Designing a minibinder against a cyanobacterial nucleotidyltransferase domain

A phenylalanine near the start of a helix is the landmark of this site on a nucleotidyltransferase domain-containing protein from Cyanophyceae. Aliphatic and charged residues share its helix, and a strand and loops complete the surface. The binder is a 73-residue helical miniprotein. Every structure and binding effect here is a computed estimate, presumably reasonable but never measured.

Target sequence: MKHLQRDSVLTILSQNKADLCDRYGLISLGIFGSVARDEAREDSDMDVIVKLSKPNLFALVHLREELINLLGCEVDIIHESKALRPFFRNIIERDSIWV

Starting binder: SPETPEERFNRLVNTSKEIIRMQVKSGIFSKEEILKIIEDNLKEEQKKKGEKAEVAVKALKKLIKDFKKTYLN

Predicted starting complex, target first:
Amino acid sequence: MKHLQRDSVLTILSQNKADLCDRYGLISLGIFGSVARDEAREDSDMDVIVKLSKPNLFALVHLREELINLLGCEVDIIHESKALRPFFRNIIERDSIWV
Amino acid sequence: SPETPEERFNRLVNTSKEIIRMQVKSGIFSKEEILKIIEDNLKEEQKKKGEKAEVAVKALKKLIKDFKKTYLN
């Protein structure tokens, strides 16, 4: 498995964001967790947070599959909400990097 | 070889359950909000025609039933 590097991930996501917006109604796209902190190991999952204009289960399934293909690793995908629990909000606000 | 309708159904259900678990564990949406998202997805798929839409509708109906049993019962 390829070692995940923060800047490489951000470059790939930035280059693909417009297409993903068009196809999935993506409002925002970011990373958090170990890759965003530049602390990922070879077995780390990629933590991705997104906001879609209209939340849709199959859209999230397909978007995750696309991100796995683009990044070459397993992806945990979380849909953003205004009503984030305080614990997760703190993590997202401190760690997240948005493209 | 091409994916059969049964294989597609199983894949959709299994991958969707992974996504659902991620959303529930995060606490970002309430369980009722997640159910509404799945139900709205079903309404959208019911407007479509063809075998893929029929499989998607069947998968979403199973996901709703399983979600209610697992998380709301």
């Amino acid at each position: 498995m390829k070692h995940l590097q923060r800047d490489s991930v951000l470059t790939i996501l930035s280059q693909n964001k417009a297409d993903l917006c068009d196809r999935y109604g993506l409002i925002s796209l970011g990373i958090f967790g170990s890759v965003a902190r530049d602390e990922a190991r070879e077995d780390s999952d990629m933590d991705v947070i997104v906001k879609l204009s209209k939340p849709n289960l199959f859209a999230l399934v397909h978007l995750r599959e696309e991100l796995i293909n683009l990044l070459g690793c397993e992806v945990d995908i979380i849909h953003e909400s205004k009503a984030l629990r305080p614990f997760f909000r703190n993590i997202i606000e401190r760690d997240s990097i948005w493209v | 070889s091409p994916e059969t309708p049964e294989e597609r159904f199983n894949r959709l259900v299994n991958t969707s359950k992974e996504i659902i678990r991620m959303q529930v564990k995060s606490g970002i949406f309430s369980k009722e909000e997640i159910l509404k998202i799945i139900e709205d997805n079903l309404k959208e798929e019911q407007k479509k025609k063809g075998e893929k839409a029929e499989v998607a509708v069947k998968a979403l109906k199973k996901l709703i039933k399983d979600f209610k049993k697992t998380y709301l019962n």

That phenylalanine is target F58. Each round makes one or two substitutions in the parent sequence, the best design up to that point, and is judged against it.

Round 1. What verdict would you give I28N for binding the target?

Result: Favourable; predicted binding rises greatly. In the loop after binder helix 1, isoleucine lies against target I78, H79, E80, S81 and L84. Asparagine instead hydrogen bonds to the backbone of target H79 and touches target F88, while its own backbone bonds to target S81. A small polar group seems to suit this stretch, where backbone is available for bonding. I28N joins the parent sequence.

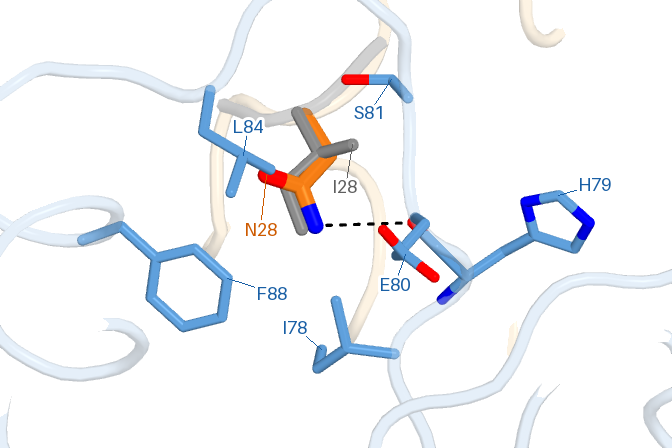
I28N beside target I78, H79, S81 and F88, with the old side chain gray, the new one orange and target residues blue. The close-ups each come from a single predicted structure, whose polar contacts are dashed; the text follows the consensus of the predictions, so the two can differ.

Round 2. Do R11K and L63Y together leave the target bound more firmly?

Result: No, far less firmly, in the prediction. Lysine in binder helix 1 keeps arginine's salt bridge to target E65. In helix 3, leucine only grazes target L57 and F58, whereas tyrosine rests on L57. These contacts do not explain the loss, and neither substitution can be blamed alone. Both are dropped.

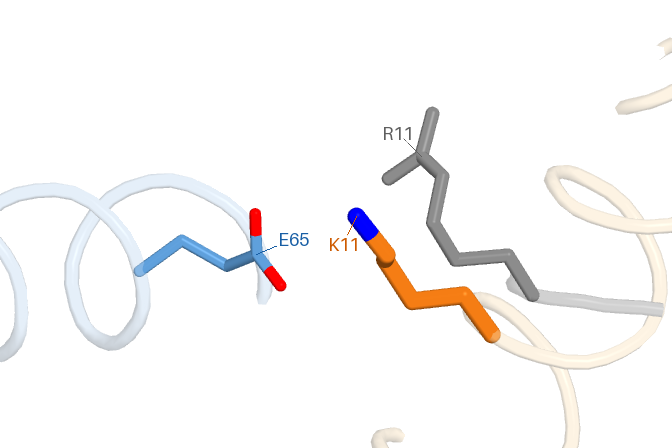
R11K beside target E65.

Round 3. Is binding preserved, improved or reduced following T15Y and M22E?

Result: Predicted binding is sharply reduced. Both sit in binder helix 1. Tyrosine spreads over target V61, R64 and E65, where threonine made little contact. Glutamate gives up methionine's packing on target R64 and D76 and brings a negative charge near D76. Repulsion is a plausible cause, though the bulky tyrosine may contribute. Neither is kept.

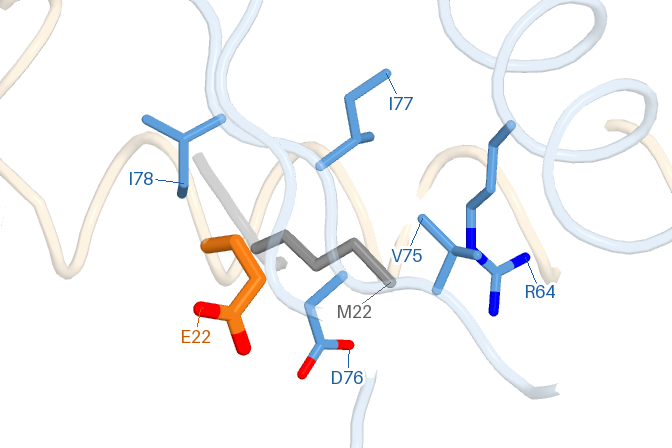
M22E beside target R64, D76 and I78.

Round 4. Suppose E44Q and L60K are introduced. What happens to binding?

Result: Modelled binding decreases greatly. In binder helix 2, glutamate forms a salt bridge with target K54 and a hydrogen bond with target N56; glutamine finds no stable partner. Lysine in helix 3 still touches target F58, as leucine did, but carries a charge into a nonpolar area. Either change could be costly, and the pair is discarded.

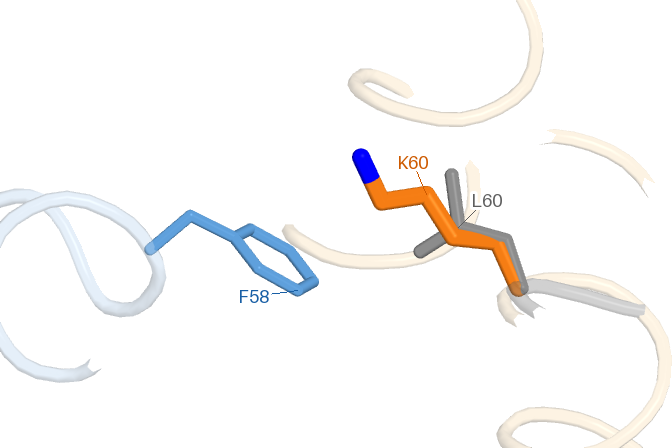
L60K beside target F58, with the old binder laid onto the new pose.

Round 5. Does binding survive R11Q and L60F intact?

Result: No, it is predicted to weaken severely. Glutamine reduces the salt bridge with target E65 to a hydrogen bond, while phenylalanine takes over leucine's contact with target F58. Binder E18 also loses its salt bridge to target R64. Weaker charge pairing may matter, but the two substitutions cannot be separated. The parent sequence stands.

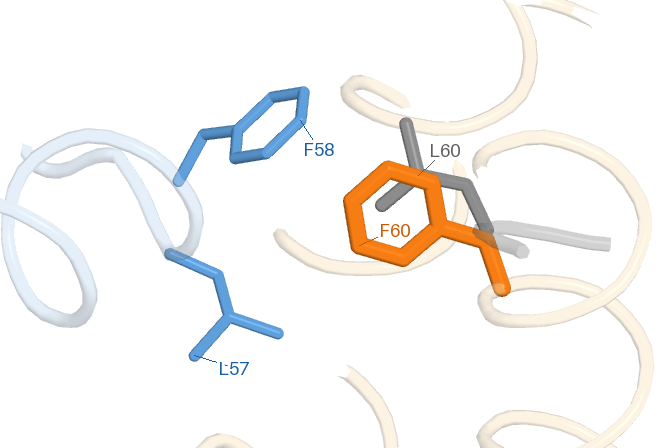
L60F beside target L57 and F58.

Round 6. Would you expect I19D to loosen the binder's hold?

Result: Yes, the predicted hold loosens drastically. From helix 1, binder I19 nestles among target L57, L60, V61 and R64. With aspartate, the complex has no reliable modelled arrangement. Burying a charge in this largely hydrophobic patch probably costs too much, even with an arginine nearby. Isoleucine stays.

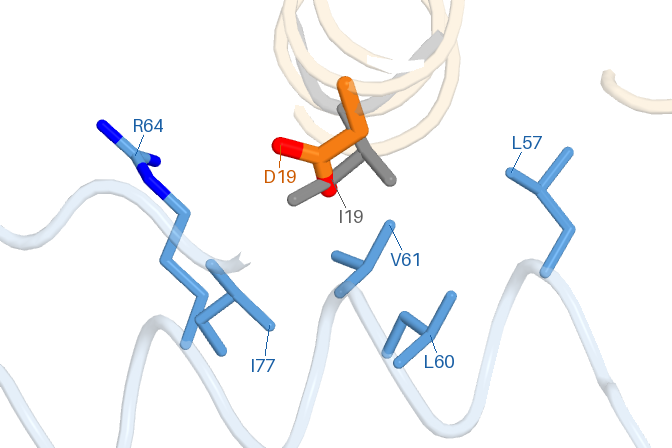
I19D among target L57, L60, V61 and R64.

Round 7. How would you judge I19L for binding the target?

Result: Unfavourable; predicted binding goes down. Leucine keeps isoleucine's contacts with target L60 and V61 but misses L57 and R64. The two side chains are equal in size and branch at different carbons, so this patch appears to select for shape as well as hydrophobicity. The substitution is dropped.

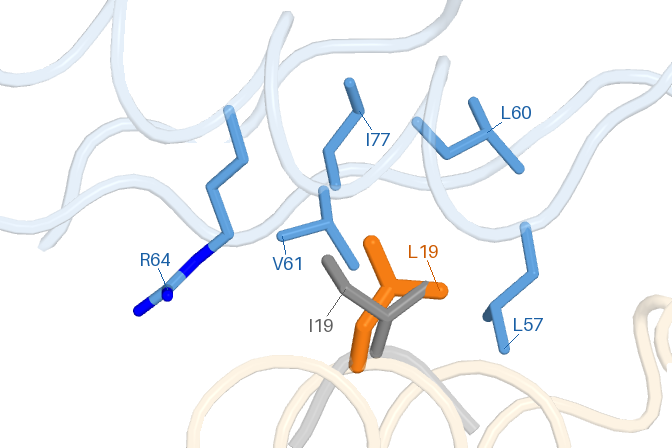
I19L among target L57, L60, V61 and R64.

Round 8. Is the target held more firmly with I37K?

Result: No, much less firmly, by computation. Isoleucine in binder helix 2 covers target loop residues P55 and N56, while lysine only brushes P55. Elsewhere, binder Q23 loses its hydrogen bond to the backbone of target I77. A flexible, charged chain is presumably a poor replacement for a compact nonpolar one against proline. The parent is unchanged.

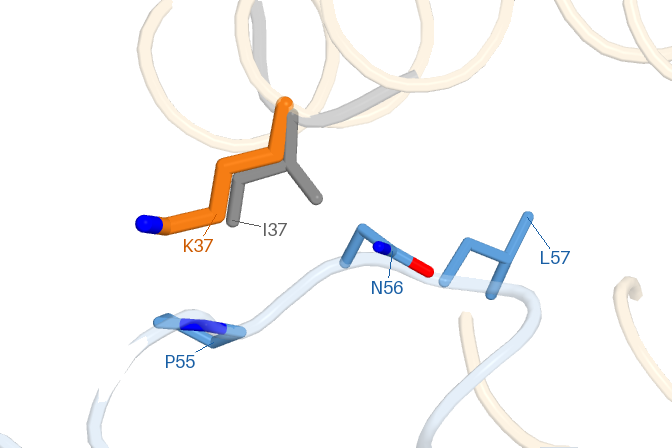
I37K beside target P55, N56 and L57.

Round 9. Does N28Y preserve, improve or reduce binding?

Result: It reduces predicted binding. Tyrosine in the binder loop reaches target I49, I78, E80, R85 and F88 and retains the backbone bond to target S81, but asparagine's bond to the target H79 backbone disappears. As in round 1, that hydrogen bond seems worth more than broad packing. Asparagine is retained.

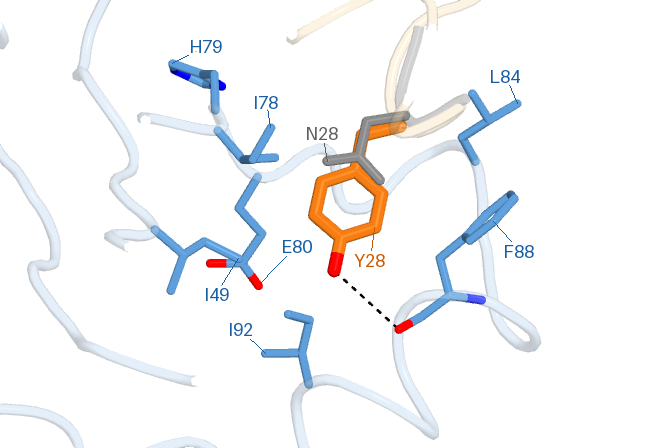
N28Y among target I49, I78, H79, E80 and F88.

Round 10. What happens to binding when I37Y and A56V go in together?

Result: Predicted binding falls steeply. In the parent, binder I37 lies on target P55 and N56, and binder A56 in helix 3 touches target F58. The variant cannot be placed on the target with confidence. Both side chains grow, so crowding is possible at either position. Neither goes forward.

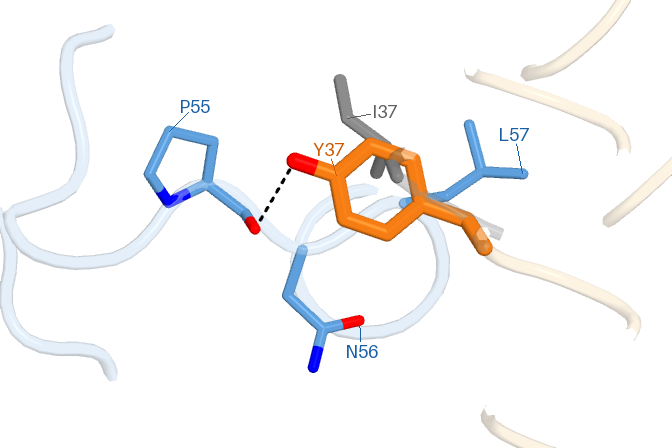
I37Y beside target P55, N56 and L57.

Round 11. Does binding come through L63F intact?

Result: Yes, about intact in the prediction. Phenylalanine in binder helix 3 settles against target L57, which leucine hardly reaches. Other contacts shift both ways: binder T15 gains target V61, while binder E18 loses its salt bridge to target R64. There seems to be room for this ring but no net benefit, and leucine stays.

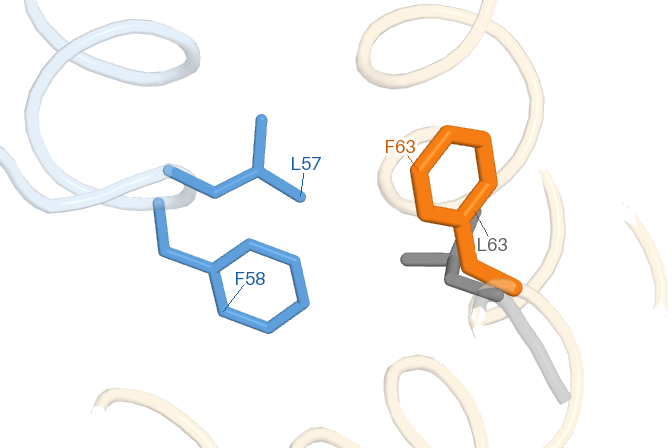
L63F beside target L57 and F58.

Round 12. Would you expect E44D to weaken the binder's grip?

Result: No, the predicted grip is essentially unchanged. The shorter acid in binder helix 2 keeps the salt bridge to target K54 and loses the hydrogen bond to target N56, which suggests that bond contributes little. The parent keeps glutamate.

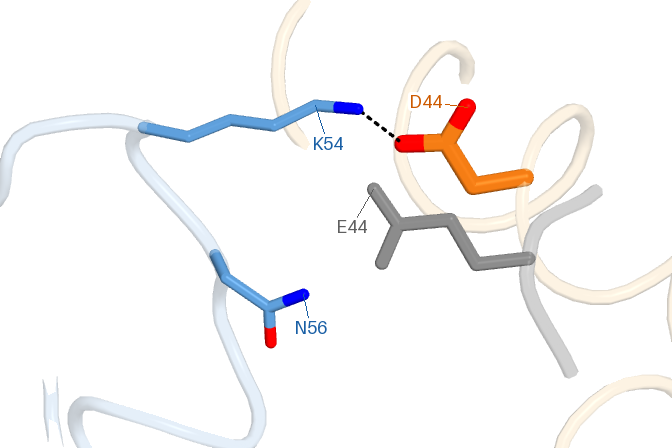
E44D beside target K54 and N56.

Round 13. What is your verdict on A56S?

Result: Neutral; predicted binding is about flat. Serine in binder helix 3 touches target F58 just as alanine does. It is probably small enough to fit, although its hydroxyl finds no bonding partner on the target. Alanine remains.

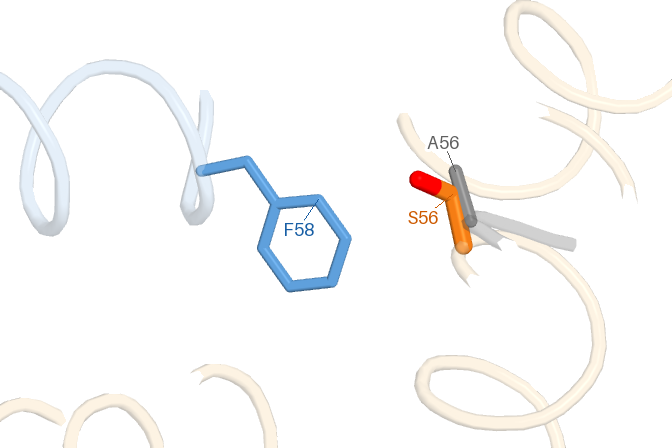
A56S beside target F58.

Round 14. Does N41W leave the target bound more firmly than the parent does?

Result: No, far less firmly, according to the prediction. Asparagine in binder helix 2 hydrogen bonds to the backbone of target L57 and F58, at the start of their helix, where amide groups typically need partners. Tryptophan yields no trustworthy binding arrangement. Its ring cannot accept such bonds and is probably too large here. It is rejected.

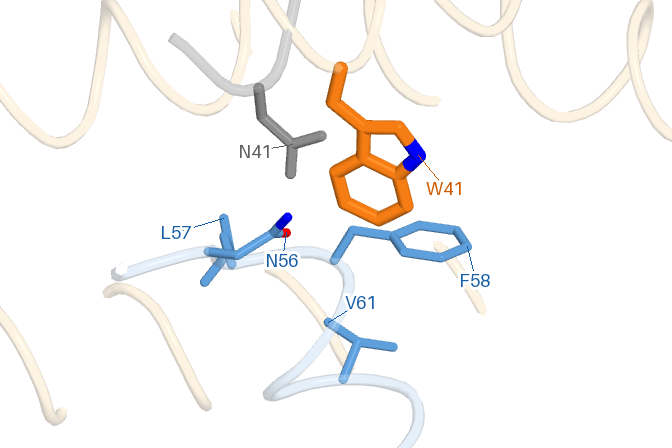
N41W beside target N56, L57, F58 and V61.

Round 15. After L63W, is binding preserved, improved or reduced?

Result: Predicted binding is greatly reduced. Where leucine scarcely meets the target, tryptophan presses on its L57, F58 and V61. Meanwhile binder S16, I19 and I20 all lose target L57. Since phenylalanine is tolerated here, the larger ring may be wedging helix 1 away from the hydrophobic patch. Leucine is kept.

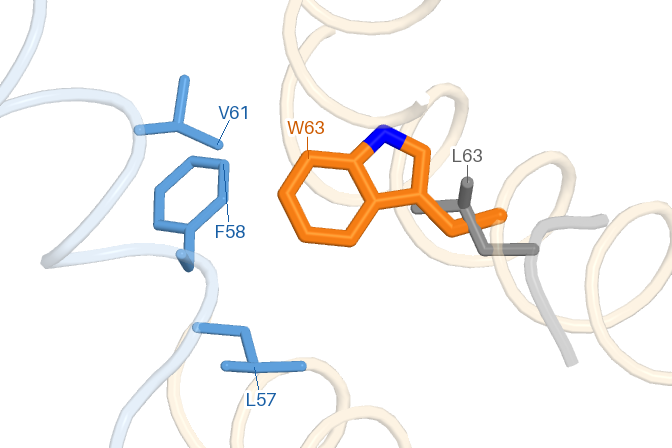
L63W beside target L57, F58 and V61.

Round 16. Suppose M22L is introduced. How does binding respond?

Result: Predicted binding increases. Methionine in binder helix 1 touches target R64 and D76; leucine keeps only D76. Elsewhere binder T15 gains target V61 and binder L63 gains target F58, while binder I19 loses target L57. The contacts give no clear explanation, though a less flexible, uncharged side chain may help seat the helix. M22L enters the parent sequence.

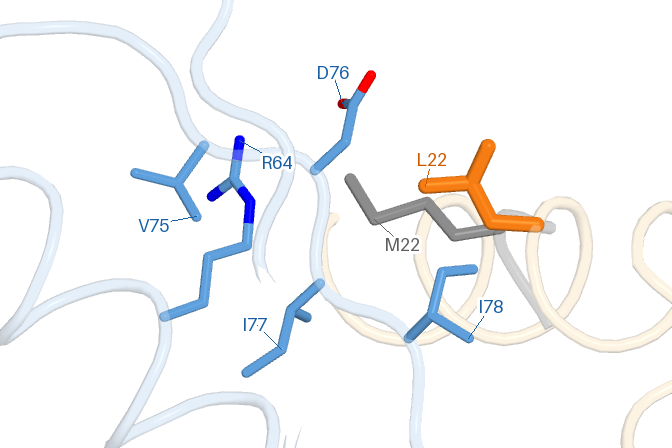
M22L beside target R64, D76 and I78.

Round 17. Does binding survive N28S and L60Y intact?

Result: Yes, and it is predicted to improve. Serine in the binder loop preserves the hydrogen bond to the target H79 backbone and the bond from its own backbone to target S81, and trades packing on target L84 for H79. Tyrosine in helix 3 replaces leucine against target F58. Binder E44 loses its salt bridge to target K54, so that pairing appears dispensable here. Neither substitution can be credited alone, and both join the parent sequence.

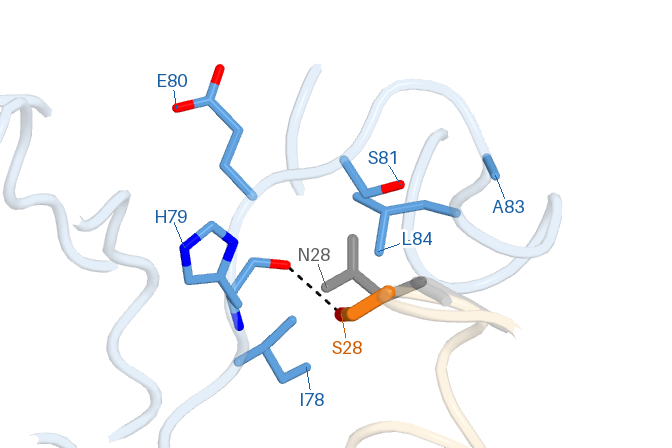
N28S beside target H79, S81 and L84.

Round 18. Would you expect I37F to loosen the binder's hold?

Result: Yes, the modelled hold loosens. Isoleucine now touches only target P55, and phenylalanine extends to target N56 and L57. However, binder T15 loses target V61, binder S16 loses target L57, and binder E18 approaches the like-charged target D76. The ring may be nudging helix 1 out of place. Isoleucine stays.

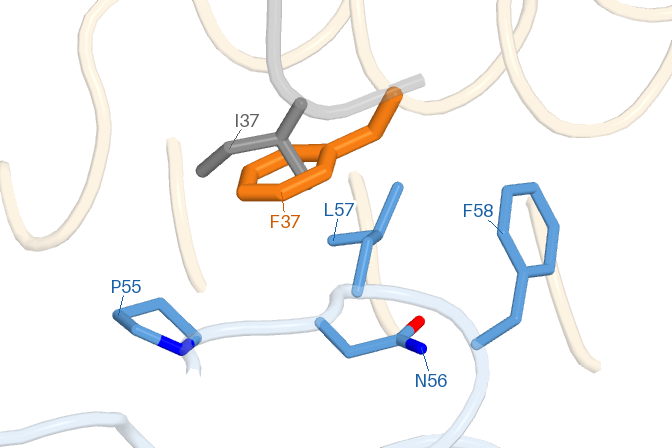
I37F beside target P55, N56 and L57.

The best design overall comes from round 17. It carries M22L, N28S and L60Y, has a confidently modelled interface, and is predicted to bind far better than the starting binder.

Final binder: SPETPEERFNRLVNTSKEIIRLQVKSGSFSKEEILKIIEDNLKEEQKKKGEKAEVAVKAYKKLIKDFKKTYLN

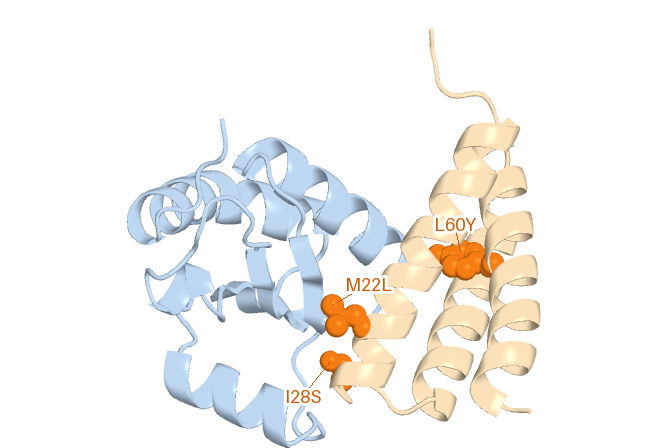
The whole final complex, with the target pale blue, the binder pale orange and side chains that differ from the start as orange spheres.

For this target, the predictions favour a closely fitted nonpolar core. Binder I19 sits on target L60 and V61, and binder I37 on target P55, with isoleucine preferred to every alternative tried at both positions. Binder L12, A56, Y60 and L63 surround target F58; alanine or serine suits position 56, and leucine or phenylalanine suits 63. Leucine is favoured at binder position 22, beside target D76 and I78.

Around that core, the predictions favour polar side chains that reach target backbone: serine or asparagine at binder position 28 for target H79, and asparagine at 41 for target L57. Binder Q23 bonds similarly to target I77 and H79, and binder R11 and E18 pair with target E65 and R64, though none of these three is tested alone. The changes to avoid are charge at binder positions 19 and 37, probably an acid at 22, aromatic rings at 28 and 37, and tryptophan at 41 or 63. Extra contact from a larger side chain repeatedly fails to improve predicted binding.